Shaping a nanobody against a DUF551 domain-containing protein

The surface our binder covers is a patch of beta strands and neighbouring loops on a DUF551 domain-containing protein, with oily side chains lying among polar and charged ones. The binder is a nanobody that reaches it mainly through three loops, CDR1, CDR2 and CDR3. Every structure and binding effect here is computed, and none is measured.

Target sequence: MDDNGNQWVNVEHRLPESKEGMWSKEVIALTDTGDVFKLSCMGSYWQRTKAFIDSGASKVTHWMPLNYPDD

Starting nanobody: QVQLVESGGGLVQTGGSLRLSCAASGRTSSIFAVGWFRQAPGKEREFVSSILWSGGITFYANSVKGRFTISRDNAKNTVYLQMNSLKAEDTAVYYCAAGVSYVGRLRSTSFYAYWGQGTQVTVSS

In silico complex, binder last:
Amino acid sequence: MDDNGNQWVNVEHRLPESKEGMWSKEVIALTDTGDVFKLSCMGSYWQRTKAFIDSGASKVTHWMPLNYPDD
Amino acid sequence: QVQLVESGGGLVQTGGSLRLSCAASGRTSSIFAVGWFRQAPGKEREFVSSILWSGGITFYANSVKGRFTISRDNAKNTVYLQMNSLKAEDTAVYYCAAGVSYVGRLRSTSFYAYWGQGTQVTVSS
């Protein structure tokens, strides 16, 4: 979440890594409505949580990995 | 925490331009997004524009699209709102706000934890 952190990744360029038939790790996902959710992706399909549906968003446009503790 | 100071407000004629600045200080590494909101007399505070701190993705209210541009100076902790083709309906106190959460609605005041004191913009004919 700081200037030294991750960059937003356009979904048209690259999607979160997932094994075939499995959800990706949760990522920070930005929607076309300007809402930000924690979502997983299976291939090109984004999780449809209640919050996502209620926001009226039609698509995820960008994503960013969640920050992890420094190991 | 985060402190925000707006500047650049003033009196301008219809069709004119102003550039607002929002200088952030304190724990600025925690900032996720900065937004501009405005409040006209007798109205609720409304969303104007926002920018994600990293990557520079921007959002605009429909009423300002094509006229206002939000930007960030990478070398400074400063966000700008360039306001062109100003109209009487743009008259309001403009507030800069910073959000530190990474989940929420960028267009909502509830996303933003830190607020500046506001700067008056007055557009006259």

Numbering runs sequentially along each chain, not by an antibody scheme. Residues belong to the binder unless marked as the target's. Each round modifies the current lead, initially the starting nanobody.

Q: Round 1 makes two substitutions, L to F at position 52 in CDR2 and Y to R at position 102 in CDR3. L52 rests on target W8. Y102 touches target I28, K38 and L66, and hydrogen-bonds to that lysine. Is predicted binding a gain, a loss or neutral?

A: A gain, and this becomes the current lead. F52 spreads across target W8, L30 and V36. R102 keeps target I28 and hydrogen-bonds to target N6, though L106 loses some packing. Either substitution could be responsible.

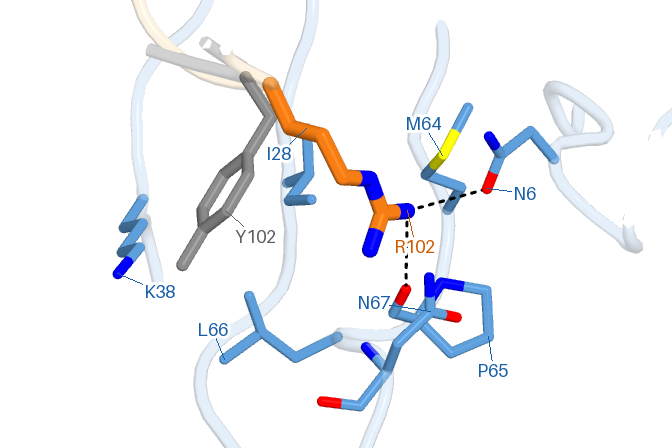
Y to R at position 102 near target N6, I28 and K38, with the old side chain gray, the new one orange and target residues blue. Only one of the repeated predictions is pictured each time, with dashes for its possible hydrogen bonds; only those that persist from model to model count as bonds in the text.

Q: Round 2 tries F to R at position 52 and F to V at position 59. These CDR2 rings cover target W8, L30, G34 and V36 between them. True or false: predicted affinity rises?

A: False; it falls. R52 hydrogen-bonds to the target G34 backbone, but V59 only grazes the surface, the binder shifts, and F32 leaves target W8 and M64. One polar bond probably cannot replace so much nonpolar cover.

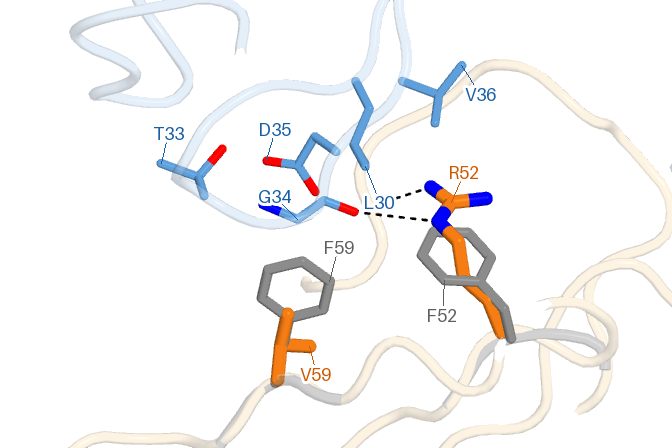
F to R at position 52 and F to V at position 59 near target L30, G34 and V36, with the old binder overlaid on the new pose.

Q: Round 3 takes S to H at position 54 and V to F at position 103. S54 hydrogen-bonds to the target N6 backbone, and V103 lies against target F37 and K38. Is the modelled effect enhancing, neutral or detrimental?

A: About neutral, so the lead stands. F103 adds target I28 and V36, while H54 leans on target N6 without the hydrogen bond. The effects may cancel.

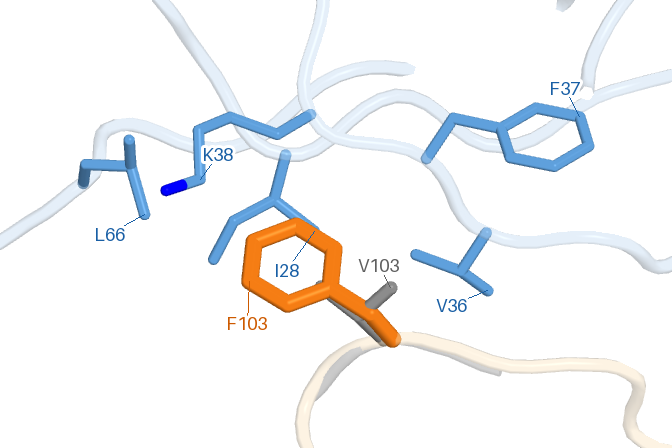
V to F at position 103 beside target I28, V36, F37 and K38.

Q: Round 4 pairs S to D at position 54 with R to W at position 107. The old residues hydrogen-bond to the backbone of target N6 and T33, respectively. Is the pair expected to raise, reduce or preserve affinity?

A: To reduce it sharply, with no reliable docked structure. An aspartate may be unwelcome near the target's acidic N-terminus, or tryptophan may fit poorly in place of arginine.

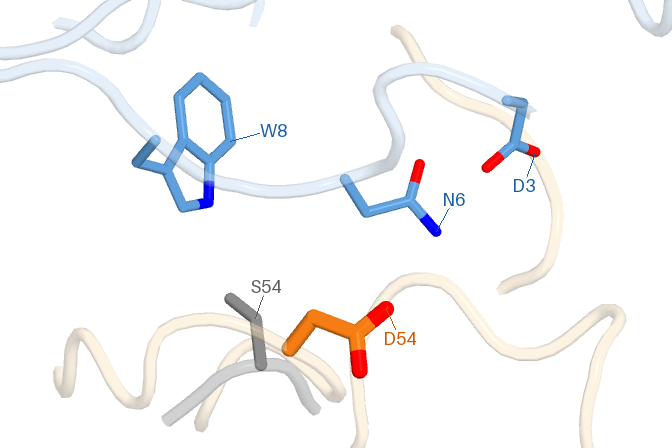
S to D at position 54 near target D3, N6 and W8.

Q: Round 5 brings S to T at position 29 in CDR1 and R to H at position 105 in CDR3. S29 has no lasting contact, while R105 forms a salt bridge with target D35. How would you characterise predicted binding?

A: Impaired. T29 stays uninvolved, and H105 hydrogen-bonds to target D35. The likely cost is surrendering a charge pair without gaining new packing.

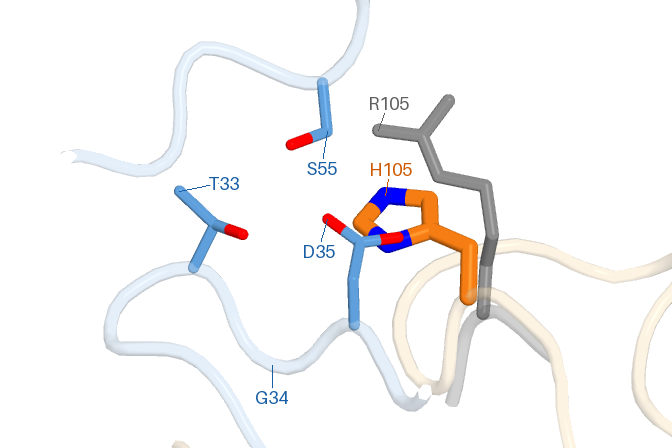
R to H at position 105 beside target D35.

Q: Round 6 tests R to I at position 102 and L to M at position 106. R102 touches target N6 and I28, and L106 makes a backbone hydrogen bond with target G34. Is modelled binding enhanced?

A: No, it is greatly diminished, and the binder finds no convincing placement. Isoleucine cannot make arginine's side-chain hydrogen bond, which may matter, but methionine could share the blame.

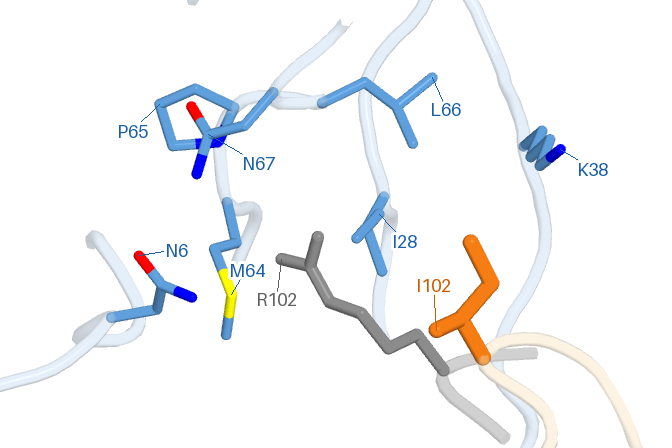
R to I at position 102 near target N6, I28 and K38.

Q: Round 7 combines F to T at position 32 with R to Y at position 105. F32, in CDR1, sits on target W8 and M64, and R105 pairs with target D35. Gain, loss or neutral in the prediction?

A: A loss. Y105 reaches target F37, A51 and S55, but the salt bridge goes and T32 makes no steady contact. Losing the ring over target W8 may outweigh the new packing.

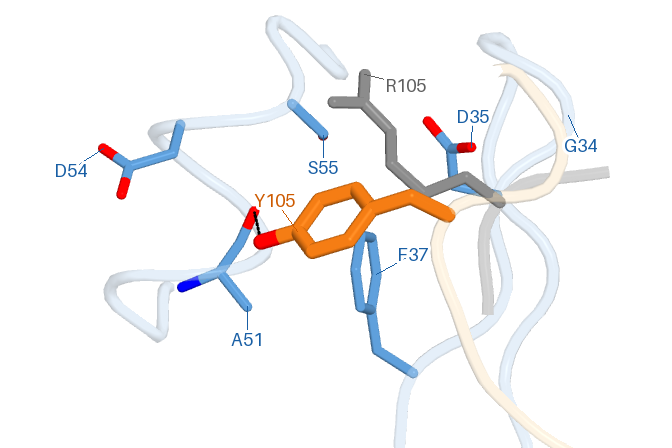
R to Y at position 105 among target D35, F37, A51 and S55.

Q: Round 8 uses S to T at position 29 and R to I at position 107. Only R107 has a steady contact, its hydrogen bond to the target T33 backbone. True or false: computed affinity goes up?

A: False; it goes down. Neither new residue engages the target, so the missing hydrogen bond is the likeliest cause.

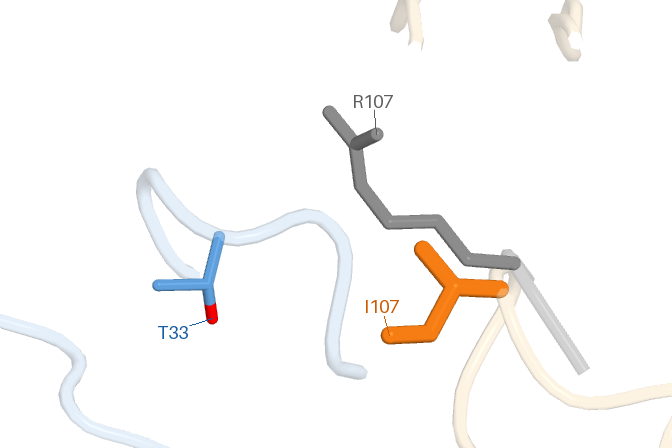
R to I at position 107 near target T33.

Q: Round 9 makes I to R at position 57 and V to W at position 103. I57, in CDR2, nestles against target W8, L30 and H62, and V103 meets target F37 and K38. Is the predicted effect enhancing, detrimental or neutral?

A: Detrimental. W103 adds target V36 and L66. R57 gains a salt bridge to target D2 and a hydrogen bond to target H62 but leaves target L30, and S54 loses its hydrogen bond. Perhaps a charge sits badly on this oily patch.

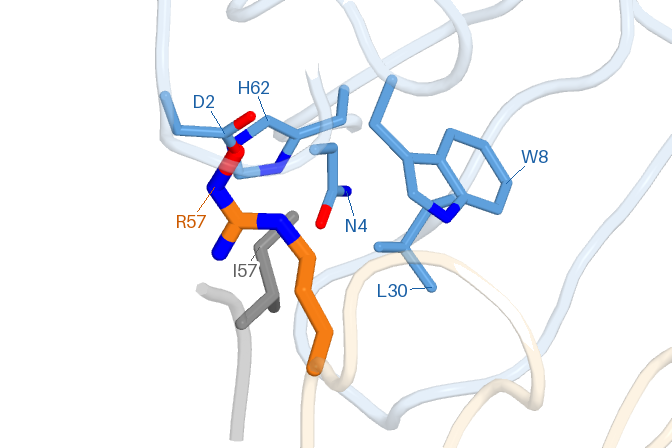
I to R at position 57 near target D2, W8, L30 and H62.

Q: Round 10 tries L to F at position 106 and R to N at position 107. The old residues hydrogen-bond to the backbone at target G34 and T33. Is the variant modelled as affinity-enhancing, affinity-reducing or affinity-neutral?

A: Strongly affinity-reducing, with no trustworthy complex to inspect. A ring may crowd the main chain, and asparagine lacks arginine's reach and charge.

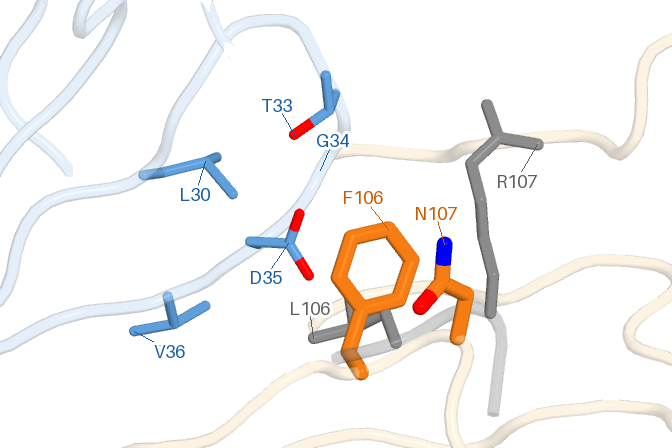
L to F at position 106 and R to N at position 107 near target T33, G34 and D35.

Q: Round 11 joins V to W at position 103 with R to F at position 105. V103 touches target F37 and K38, and R105 holds its salt bridge to target D35. What happens to predicted binding?

A: It improves, giving a new lead. W103 covers target V36, F37, K38 and L66, while F105 lies on target F37 and helix residues A51 and S55. The L106 backbone bond moves from target G34 to D35. Broad aromatic packing apparently more than repays the salt bridge. W103 also appeared in round 9, which suggests its partner matters.

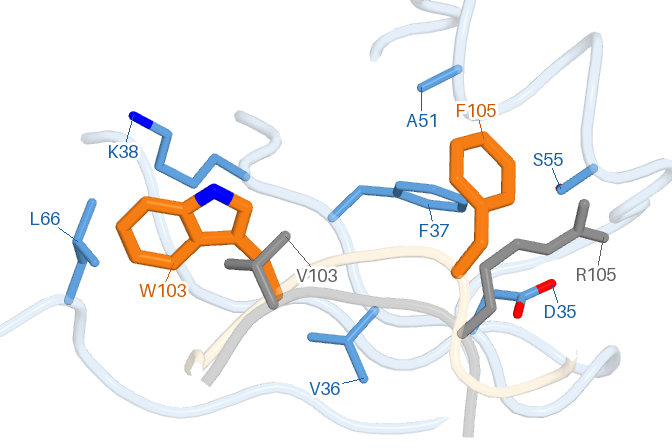
V to W at position 103 and R to F at position 105 around target F37, K38, A51 and S55.

Q: Round 12 takes F to V at position 52 and G to W at position 55. F52 covers target W8, L30 and V36, while G55 has no regular contact. Is binding expected to strengthen?

A: No, it weakens greatly, and no dependable pose emerges. Valine may be too short, or CDR2 may need glycine's flexibility.

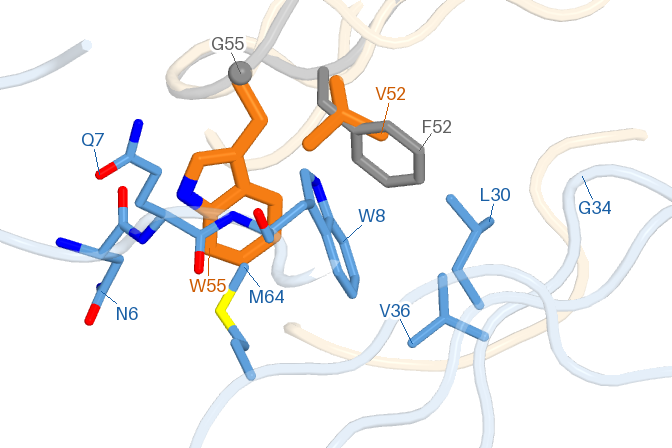
G to W at position 55 and F to V at position 52 near target N6, W8 and L30, overlaid on the lead's pose.

Q: Round 13 makes F to L at position 52 and S to T at position 54. F52 still covers target W8, L30 and V36, and S54 now only brushes target N6 and W8. Is this a predicted gain, loss or neutral change?

A: A gain, and it takes over as lead. L52 keeps target W8 and L30, F32 picks up target V36, and T54 makes a backbone hydrogen bond to target W8. CDR2 may be seated better. Position 52 is back to its original residue, so the ring from round 1 is dispensable here.

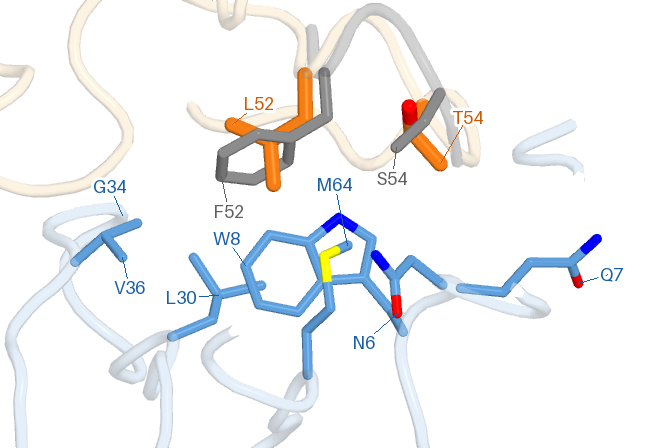
S to T at position 54 and F to L at position 52 near target W8, L30 and V36.

Q: Round 14 tests I to D at position 57 and F to L at position 105. I57 touches target W8, L30 and H62, and F105 spans target F37, A51, D54 and S55. True or false: modelled affinity increases?

A: False; it drops steeply, leaving the binding geometry uncertain. Burying a carboxylate against target W8 and L30 is probably costly, and leucine offers less surface than a ring.

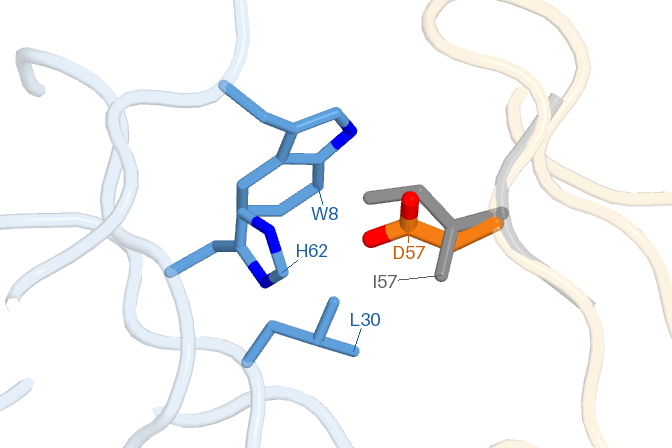
I to D at position 57 near target W8, L30 and H62, overlaid on the lead's pose.

Q: Round 15 brings W to V at position 103 and F to S at position 105. Together the rings cover target V36, F37, K38 and the helix. Is the computed effect enhancing, neutral or detrimental?

A: Detrimental. V103 retains only target K38, and S105 hydrogen-bonds to target D35. Neither touches target F37, which supports the idea that covering it helps.

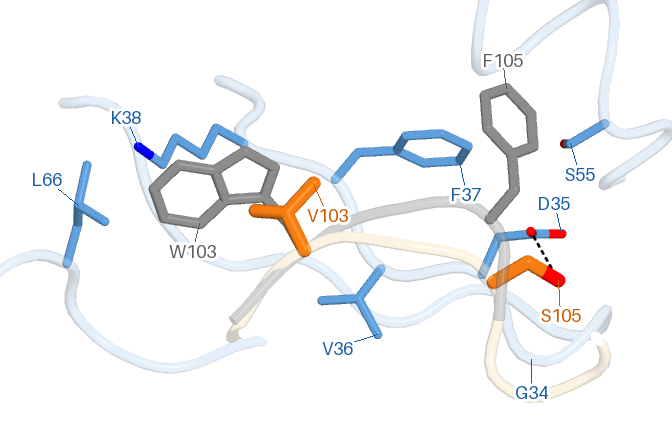
W to V at position 103 and F to S at position 105 near target D35, F37 and K38.

Q: Round 16 pairs W to F at position 103 with G to S at position 104. W103 lies on target V36, F37 and K38, and G104 bonds backbone to backbone with target V36. Does predicted affinity rise, fall or hold?

A: It falls heavily, without a credible pose. F103 docked well enough in round 3, so suspicion falls on serine, which may not fit where the main chains meet.

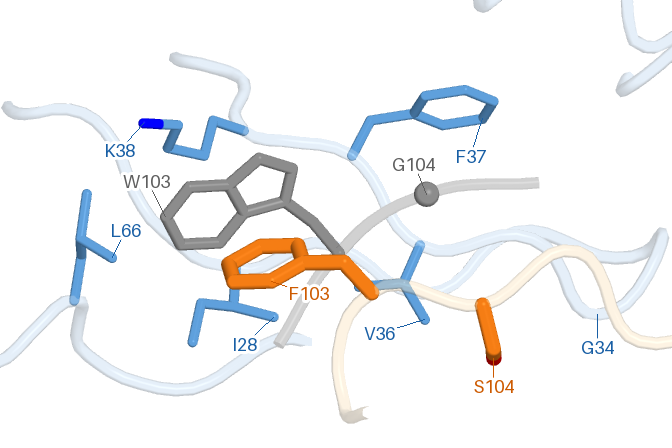
W to F at position 103 and G to S at position 104 near target V36, F37 and K38.

Q: Round 17 tries L to M at position 52 and F to I at position 59. L52 touches target W8 and L30, and F59 touches target L30, T33 and G34. How does modelled binding fare?

A: It is badly impaired. M52 keeps only target W8, I59 keeps only target G34, and R107 loses hydrogen bonds to target D35 and S55. Both replacements are nonpolar yet miss target L30, so shape seems to count too.

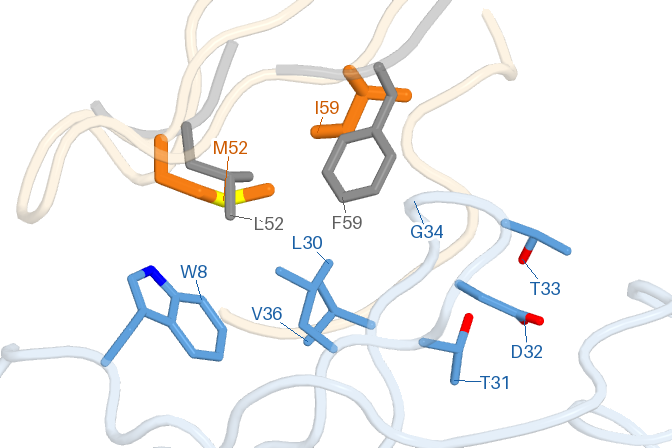
F to I at position 59 and L to M at position 52 near target W8, L30 and G34.

Q: Round 18 makes W to F at position 103 and F to L at position 105. W103 covers target V36, F37 and K38, and F105 bridges target F37 and the helix. Is predicted binding enhanced?

A: No, it is much diminished. F103 still packs widely, but L105 reaches only target D35 and F37, and R107 loses its backbone bond to target D35. Leaving the helix may contribute, though the contacts do not fully explain so large a drop.

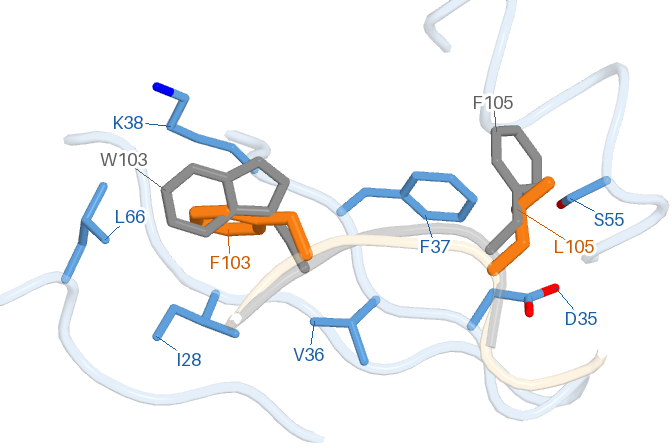
W to F at position 103 and F to L at position 105 near target D35, F37 and S55.

The best design overall comes from round 13. It carries T54, R102, W103 and F105, has a confidently modelled interface, and is predicted to bind far better than the start.

Final nanobody: QVQLVESGGGLVQTGGSLRLSCAASGRTSSIFAVGWFRQAPGKEREFVSSILWTGGITFYANSVKGRFTISRDNAKNTVYLQMNSLKAEDTAVYYCAAGVSRWGFLRSTSFYAYWGQGTQVTVSS

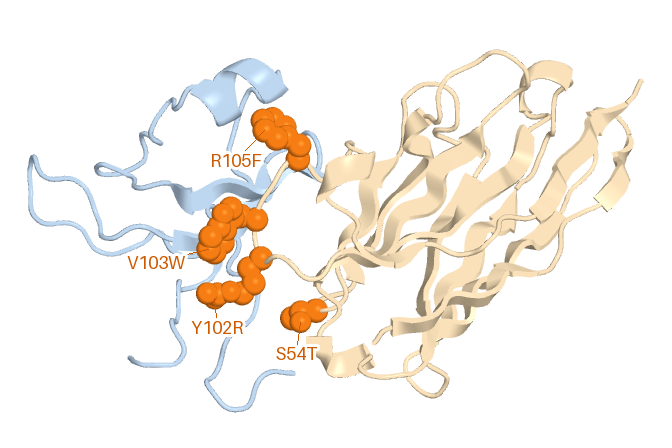
The whole final complex, with the target pale blue, the binder pale orange and side chains that differ from the start as orange spheres.

What does this target want? Because substitutions came in pairs, each preference is an inference. The predictions favor nonpolar cover for target W8 and L30, supplied by F32, leucine or phenylalanine at 52, I57 and F59, with a small threonine at 54. In CDR3 they favor R102 beside target I28, and large aromatics at 103 and 105 over target F37 and the helix. G104 and L106 hydrogen-bond through their backbones to the target strand, while R107 engages target T33, D35 and S55, forming a salt bridge with the aspartate.

The predictions disfavor charges at 52, 54 or 57, smaller side chains in place of the rings at 32, 59 and 105, and replacing G55, G104, L106 or R107.